The target, a phasin domain-containing protein from Xanthobacteraceae, offers a long, mostly helical surface rich in aliphatic and aromatic side chains. The chemical problem for a binder is to cover this oily surface closely without stranding polar groups away from water. Here the starting design was a three-helix minibinder of 78 residues. The structures and the changes in binding described below all came from computation, and none was checked by experiment.

Target sequence: MADDPKLEIPPELRTIAEQGVDQARAAIDGFLNAAHKALDDAGRQLDVAHDSARDLGRTTLEFAEENIAAGFDFASRLAKASTVDEWARLHAEYVKEQASRLTEQAKTIGEHAGAATGLATGKKTGK

Starting binder sequence: DDEIIRALDDAVSKLDRLTETVIRNSGLSEDKVRIIRESQSLLKSQFSRLKRAYLAFVEKAAGGGDEDDVLVIVDELQ

A model of the two together, with the target as the first chain:
Amino acid sequence: MADDPKLEIPPELRTIAEQGVDQARAAIDGFLNAAHKALDDAGRQLDVAHDSARDLGRTTLEFAEENIAAGFDFASRLAKASTVDEWARLHAEYVKEQASRLTEQAKTIGEHAGAATGLATGKKTGK
Amino acid sequence: DDEIIRALDDAVSKLDRLTETVIRNSGLSEDKVRIIRESQSLLKSQFSRLKRAYLAFVEKAAGGGDEDDVLVIVDELQ
Repeated sequence: MADDPKLEIPPELRTIAEQGVDQARAAIDGFLNAAHKALDDAGRQLDVAHDSARDLGRTTLEFAEENIAAGFDFASRLAKASTVDEWARLHAEYVKEQASRLTEQAKTIGEHAGAATGLATGKKTGK
Repeated sequence: DDEIIRALDDAVSKLDRLTETVIRNSGLSEDKVRIIRESQSLLKSQFSRLKRAYLAFVEKAAGGGDEDDVLVIVDELQ
């Protein structure tokens, strides 16, 4: 078989991409921490604290964190890849794994939404 | 303007430069380019959802926040 060609990437671009991904990851950690606190605070302030709606919100946030982590890990691996075949393979793996992850997450969210649907309806029009 | 929005946009821009450089220089098959484009779209979709959730969070915090604010953030993250 033909040799796997090396990537011809300027070293400066590789370094800049790695740094950009790292900076974005660090910036998002603060927001995610604040979102967790806001969800906890809302539950503490309401009589419906710790019910199905809070469980759905927590699960959704955890799934979002998984998706974000997967995306950043993928981006970091791309910045470090040394061959064209490895680079292309990383893309194919991300598509497959992320599609599967989103499918499983949607299934789990659907299982939770039955209890949370009553809360969301109550917020709009009544009980 | 926001530091988080700027960091996300900057990361996407730098990854796009990397991707286009590889596509231009590497002679990839049409099948591989198609997968790469699908991967780019998927990653950008995730970052876009994150940006919308963050902006909704900031807007609702400035408006005095309540239970609806948390649900808007959760909805944008899906």

Each variant was made from the running best and compared with it. Mutations always refer to the binder.

## Variant 1

L18I/V22A/I35V was predicted to bind far more weakly, and the starting design remained the running best. On binder helix 1, I18 kept leucine's contacts with target I9 and L13, while A22 held target W87 but lost L7 and I9. On helix 2, V35 no longer reached target H91 and A92. Trimming two hydrophobic side chains may have loosened the packing, although no single mutation could be blamed.

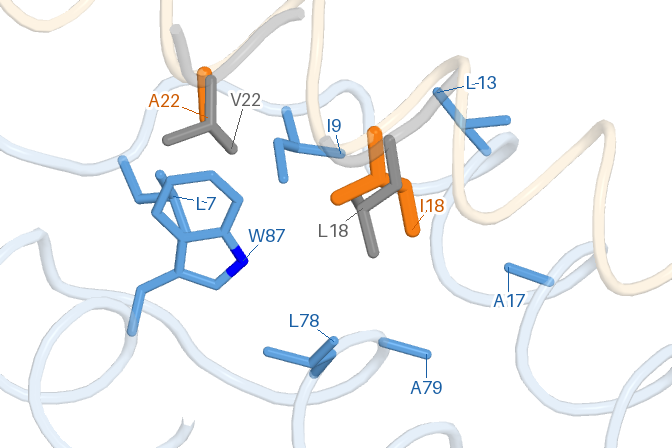
L18I and V22A near target L7, I9, L13 and W87, with old side chains in gray, new ones in orange and target residues in blue. Throughout, dashed lines are the polar contacts of just the one model drawn; the text goes by what most predictions agree on, which may be fewer bonds.

## Variant 2

With N25D alone, predicted binding was improved, and this variant became the running best. The helix 1 asparagine had only grazed target E8, and the aspartate made no persistent contact. Elsewhere, binder Q46 gained target I68, while binder E67 lost target L46. These contacts did not explain the gain.

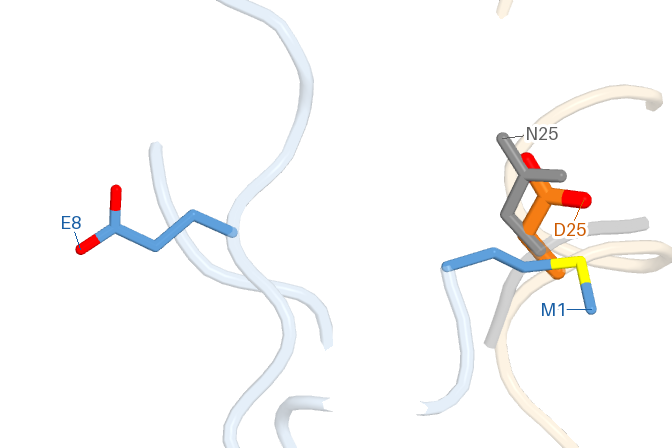
N25D with target M1 and E8.

## Variant 3

S39M/Y54M/E67D greatly reduced predicted binding and was discarded. On helix 2, M39 packed against target H91 and V95 but gave up serine's hydrogen bond to H91, and M54 added target I28 to tyrosine's contact with F31. On helix 3, the shorter D67 left target Q45 and scarcely reached A42. Binder I35 and E38 lost target A92 and V95, respectively, suggesting that the bulky methionine at 39 may have displaced its neighbours.

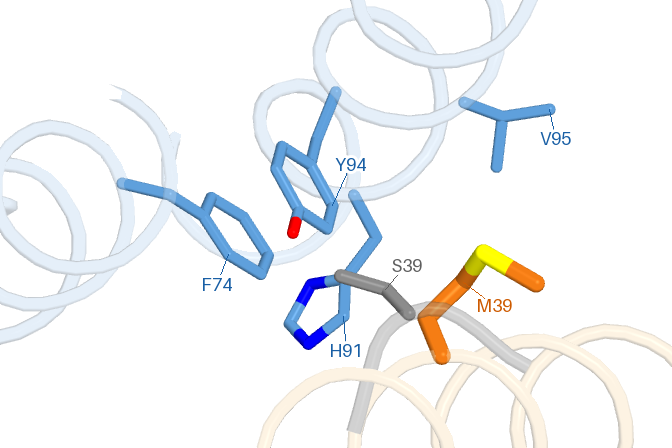
S39M beside target F74, H91, Y94 and V95.

## Variant 4

I4L/L8R/S26G, all on helix 1, was predicted to bind much worse and was not kept. L4 extended its reach from target A27 to I28 and F31. However, R8 lost leucine's packing on target I28, and G26 only brushed V84, against which serine had rested. A charged side chain beside a nonpolar patch and a flexible glycine in a helix were both plausible costs.

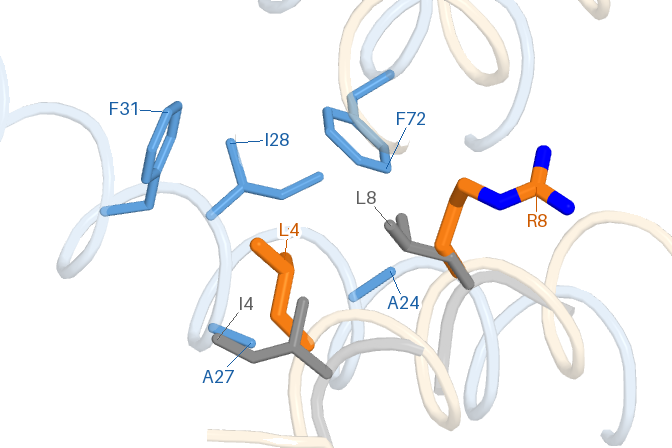
I4L and L8R near target A24, A27, I28 and F31.

## Variant 5

For I4M/I36D/F57Y, predicted binding was reduced, so the running best stood. M4 kept target A27 and added F31, and Y57, on helix 2, retained phenylalanine's contacts with target F31 and A34. D36, also on helix 2, still lay against target W87 and H91 and formed a hydrogen bond to W87. That bond may not have repaid the cost of removing water from a carboxylate between two rings.

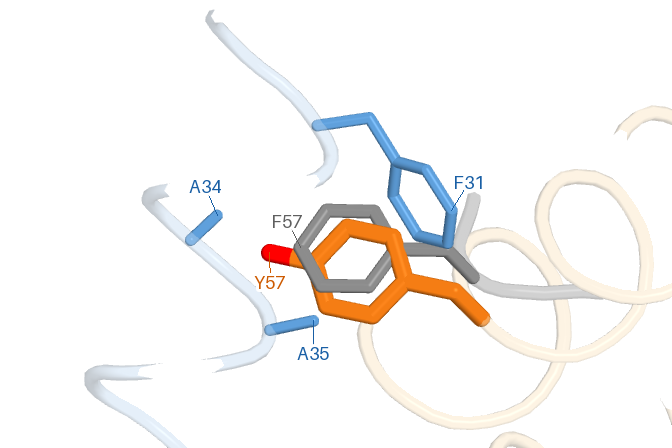
F57Y beside target F31, A34 and A35.

## Variant 6

L8I/K14R/I36K was predicted to bind far more weakly and was set aside. I8 preserved the contact with target I28. On helix 1, lysine 14 had packed on target I16, whereas arginine also reached A17 and G20 and hydrogen-bonded to the I16 backbone. K36 added target A88 to W87 and H91. The broader contacts did not account for the loss, though position 36 had again received a charge in a largely nonpolar setting.

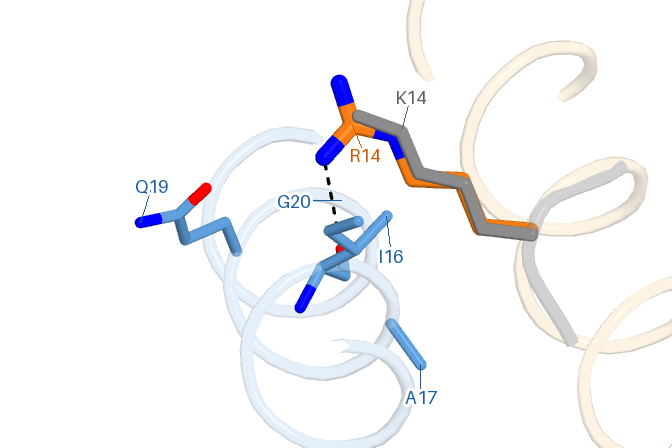
K14R near target I16, A17, Q19 and G20.

## Variant 7

V22A/E67F/Q78A improved predicted binding, and all three mutations were carried forward. Glutamate 67 had rested on target Q45, whereas phenylalanine spread across target L39, A42, G43, L46, A53 and R54. A22 kept target I9 and W87 but lost V84, and the terminal A78 retained only a glancing contact with target T60. The ring's coverage of a mostly nonpolar patch was the likeliest source of the gain. V22A, also present in variant 1, was evidently tolerable in this combination.

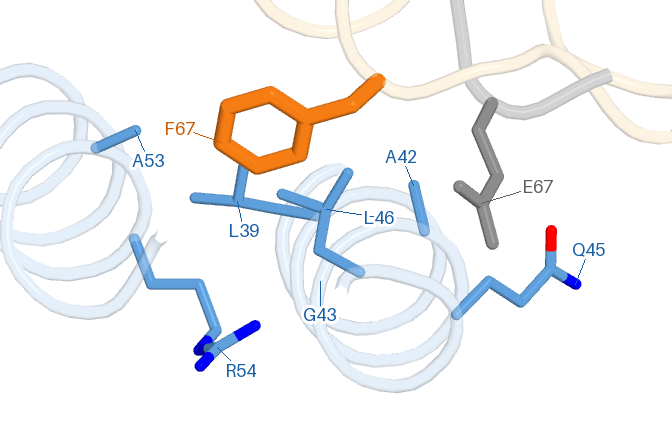
E67F among target L39, A42, G43, L46, A53 and R54.

## Variant 8

K14A/S26G/F67L was predicted to bind worse than the new running best and was dropped. A14 still touched target I16 and A17. G26 lost serine's packing on target L7 and its hydrogen bond to the E8 backbone. L67 met only target A42 and H50, abandoning most of the patch that the ring had covered. The losses at either 26 or 67 could have been responsible.

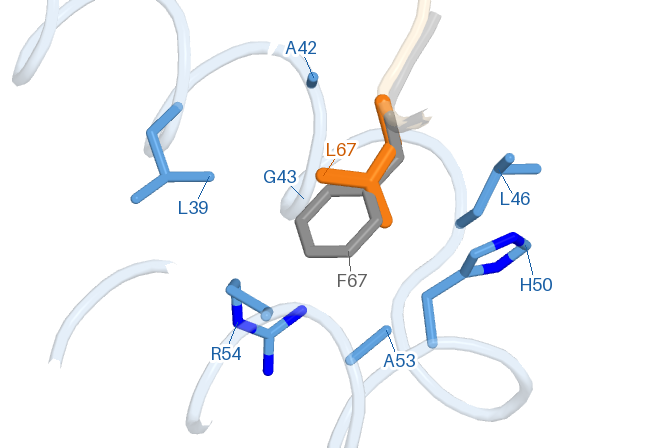
F67L near target L39, A42, L46 and H50.

## Variant 9

I36V/Y54R/V74I was predicted to bind more tightly and became the running best. V36 kept isoleucine's contacts with target W87 and H91 while remaining nonpolar, and binder R54 packed on target F31 as tyrosine had. On helix 3, I74 retained target T60 and L61 and newly reached L39. Its extra carbon may have filled space near the patch covered by binder F67, but the three contributions were not separated.

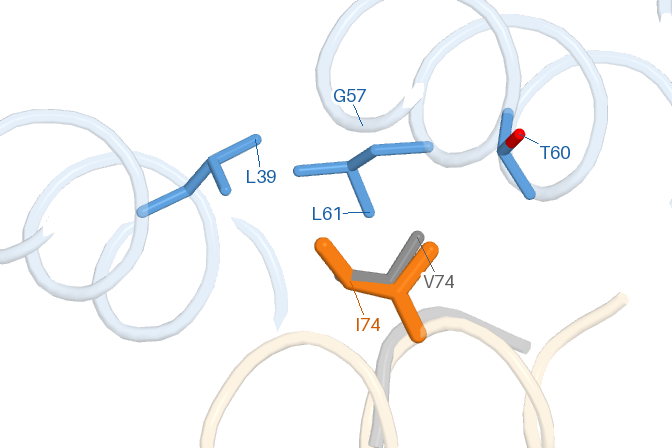
V74I beside target L39, G57, T60 and L61.

## Variant 10

Q40E left predicted binding essentially unchanged and was not adopted. Glutamine, on helix 2, had hydrogen-bonded to target H91, whereas glutamate made no lasting contact. Binder K32 meanwhile gained a salt bridge with target D85. The hydrogen bond was either worth little or offset by such shifts.

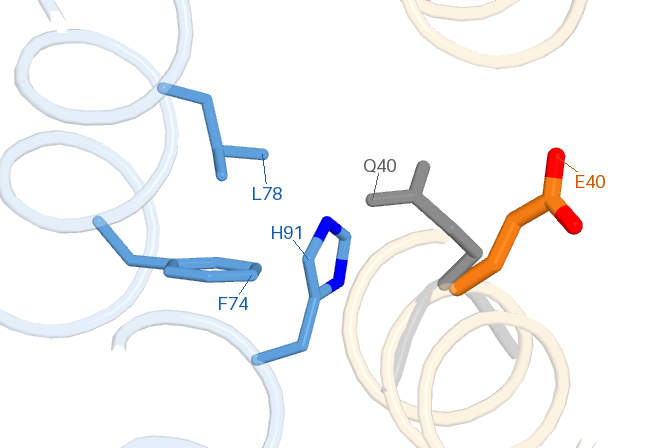
Q40E with target F74, L78 and H91.

## Variant 11

Predicted binding was about the same with L18I/I35T/S39A, and the running best was retained. I18 added target L13 to I9 and A79. T35 kept target A92 but lost H91, while A39 kept H91 and gained F74. Small gains and losses may have balanced. The result also suggested that L18I alone was unlikely to explain variant 1.

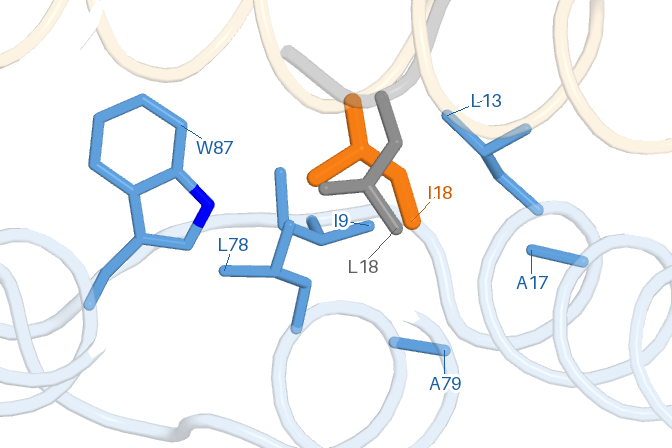
L18I near target I9, L13, A79 and W87.

## Variant 12

The single mutation F67S was predicted to bind more weakly and was rejected. Serine touched target A42 and L46 but lost L39, G43, A53 and R54. With nothing else mutated, this was direct computational evidence that phenylalanine mattered here, probably because a small polar side chain left much of the patch uncovered.

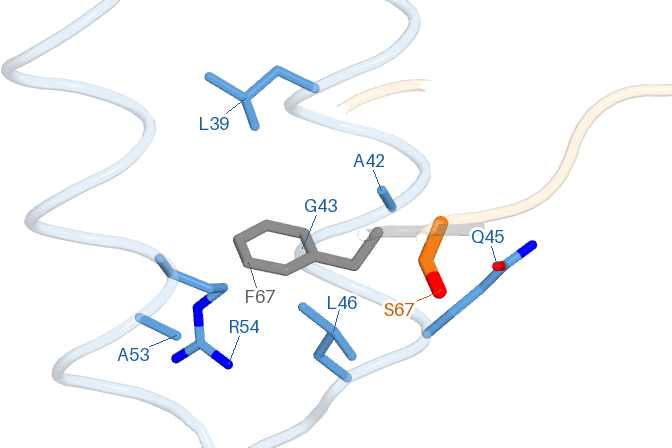
F67S among target L39, A42, G43, L46, A53 and R54.

## Variant 13

With K14L/F57H/L77K, predicted binding was sharply reduced, and the mutations were discarded. L14 preserved the contacts with target I16 and A17. H57 held target F31 but lost A34, and K77, on helix 3, gave up leucine's packing on target L32. Binder F67 also lost target L39 and A42. Making two hydrophobic contact residues polar probably weakened the packing in this region.

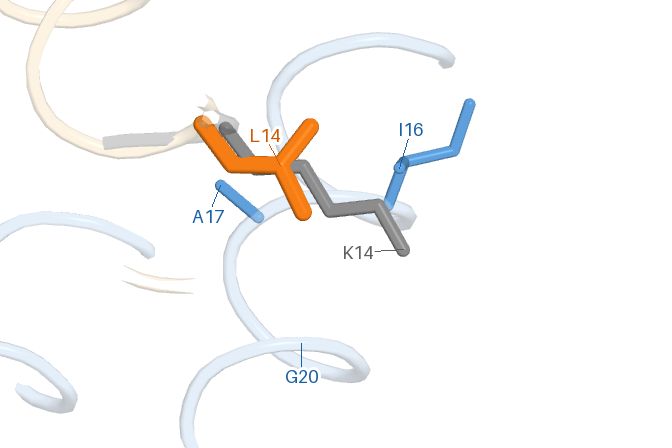
K14L beside target I16, A17 and G20.

## Variant 14

Q40L made no clear difference to predicted binding and was not carried forward. Like glutamate, leucine lost the hydrogen bond to target H91 and found no stable partner. Since both a charged and a nonpolar replacement were tolerated, position 40 appeared to contribute little.

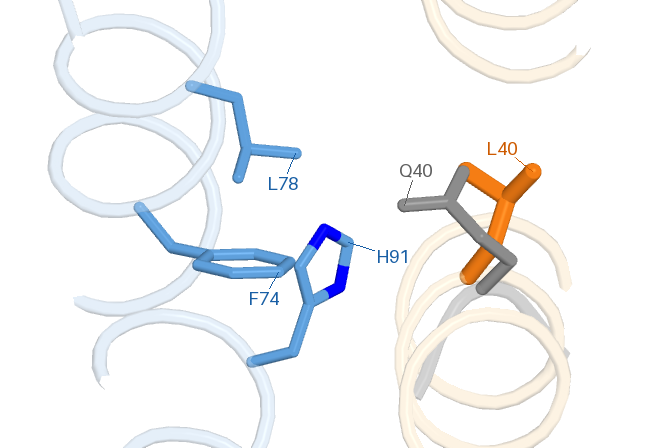
Q40L with target F74, L78 and H91.

## Variant 15

A7S/L50I/F67Y was predicted to bind about as well as the running best, which stayed in place. S7, on helix 1, kept target A24. I50, on helix 2, exchanged target I28 for F31 and retained I68. Y67 covered nearly the same patch as phenylalanine, losing target R54 but hydrogen-bonding to the backbone of target A53. Keeping the aromatic ring seemed sufficient, with no evident benefit from the hydroxyl.

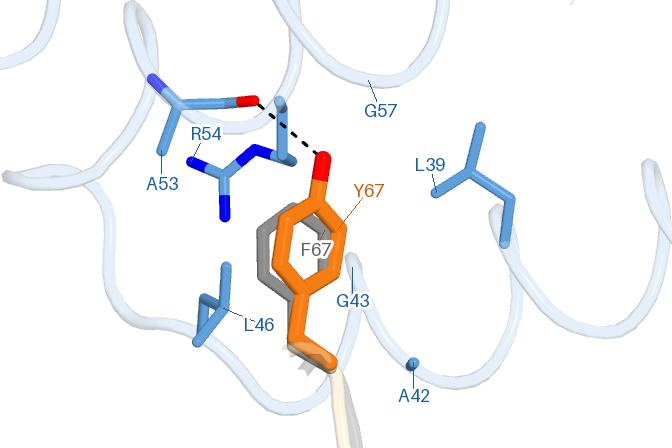
F67Y among target L39, A42, G43, L46 and A53.

## Variant 16

For A7E/R17K/D25G, all on helix 1, predicted binding was effectively unchanged, so none was retained. E7 touched target A27 as well as A24. K17 only skimmed target L13, on which arginine had packed, and G25 lost aspartate's faint contact with target E8. These positions may lie at the interface rim, where water eases substitution. The tolerance of glycine left the gain from N25D unexplained.

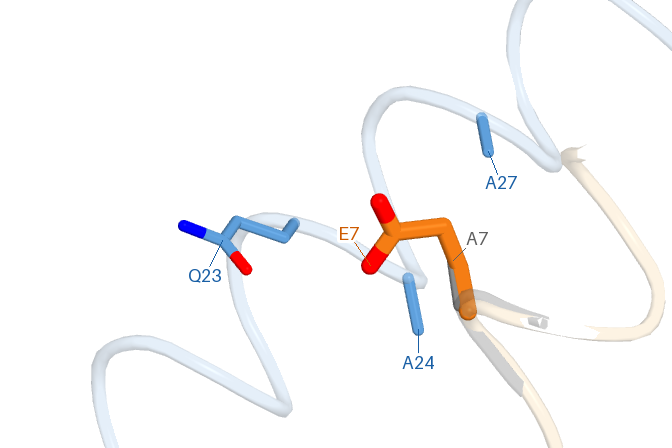
A7E near target Q23, A24 and A27.

## Variant 17

R17N/I35M/E38N also left predicted binding about the same and did not replace the running best. N17 largely withdrew from target L13. On helix 2, M35 moved from target H91 and A92 to W87 and A88, and N38 lost glutamate's contact with target V95. Binder L18 and T21 gained contacts while A7, L15 and T19 lost some, suggesting a rearrangement without net benefit.

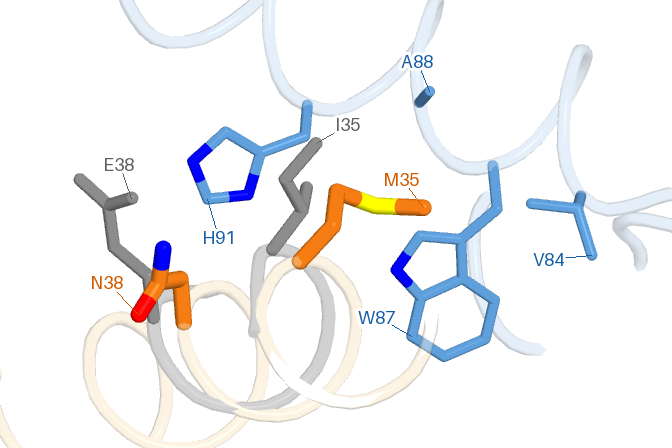
I35M and E38N near target V84, W87, A88 and H91, with the old binder laid onto the new pose.

## The overall best design

Variant 9 was the overall best, carrying V22A/N25D/I36V/Y54R/E67F/V74I/Q78A. It was predicted to bind far better than the starting design, with a confidently modelled interface.

Final binder sequence: DDEIIRALDDAVSKLDRLTETAIRDSGLSEDKVRIVRESQSLLKSQFSRLKRARLAFVEKAAGGGDFDDVLVIIDELA

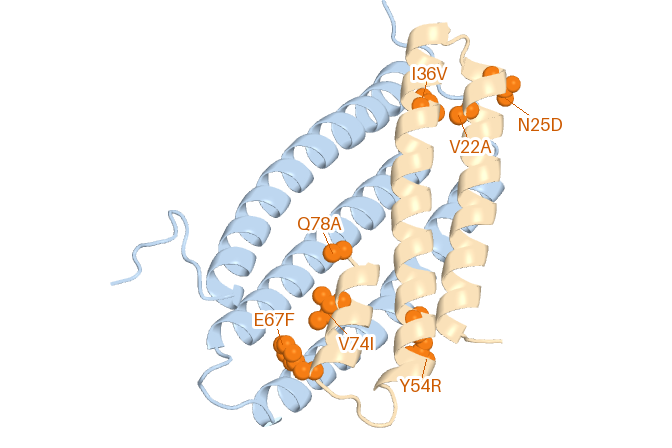
The whole final complex, with the target in pale blue, the binder in pale orange and side chains that differ from the start as orange spheres.

The predictions favored a long, mainly hydrophobic interface using all three binder helices. The clearest preference was for an aromatic ring at binder position 67, over the target patch around L39, A42 and L46. Phenylalanine was favored over serine, tyrosine appeared equivalent, and the leucine variant fared worse. Nearby, the best model placed binder I74 against target L39, T60 and L61, and binder L77 against target L32.

Elsewhere, the favored design kept aliphatic side chains at binder 8 and 50 against target I28, at 18 against target I9, and at 36 against target W87 and H91. Binder F47 met target F72, and binder F57 met target F31 and A34. Binder positions 7, 17 and 40 tolerated varied side chains. Aspartate was favored over asparagine at 25, for reasons that remained unclear.

The predictions argued against charges at binder 8, 36 and 77, glycine at 26, methionine at 39 and added polarity at 57, although each was tested only alongside other mutations. Overall, they favored well-fitted nonpolar coverage of this target over additional hydrogen bonds.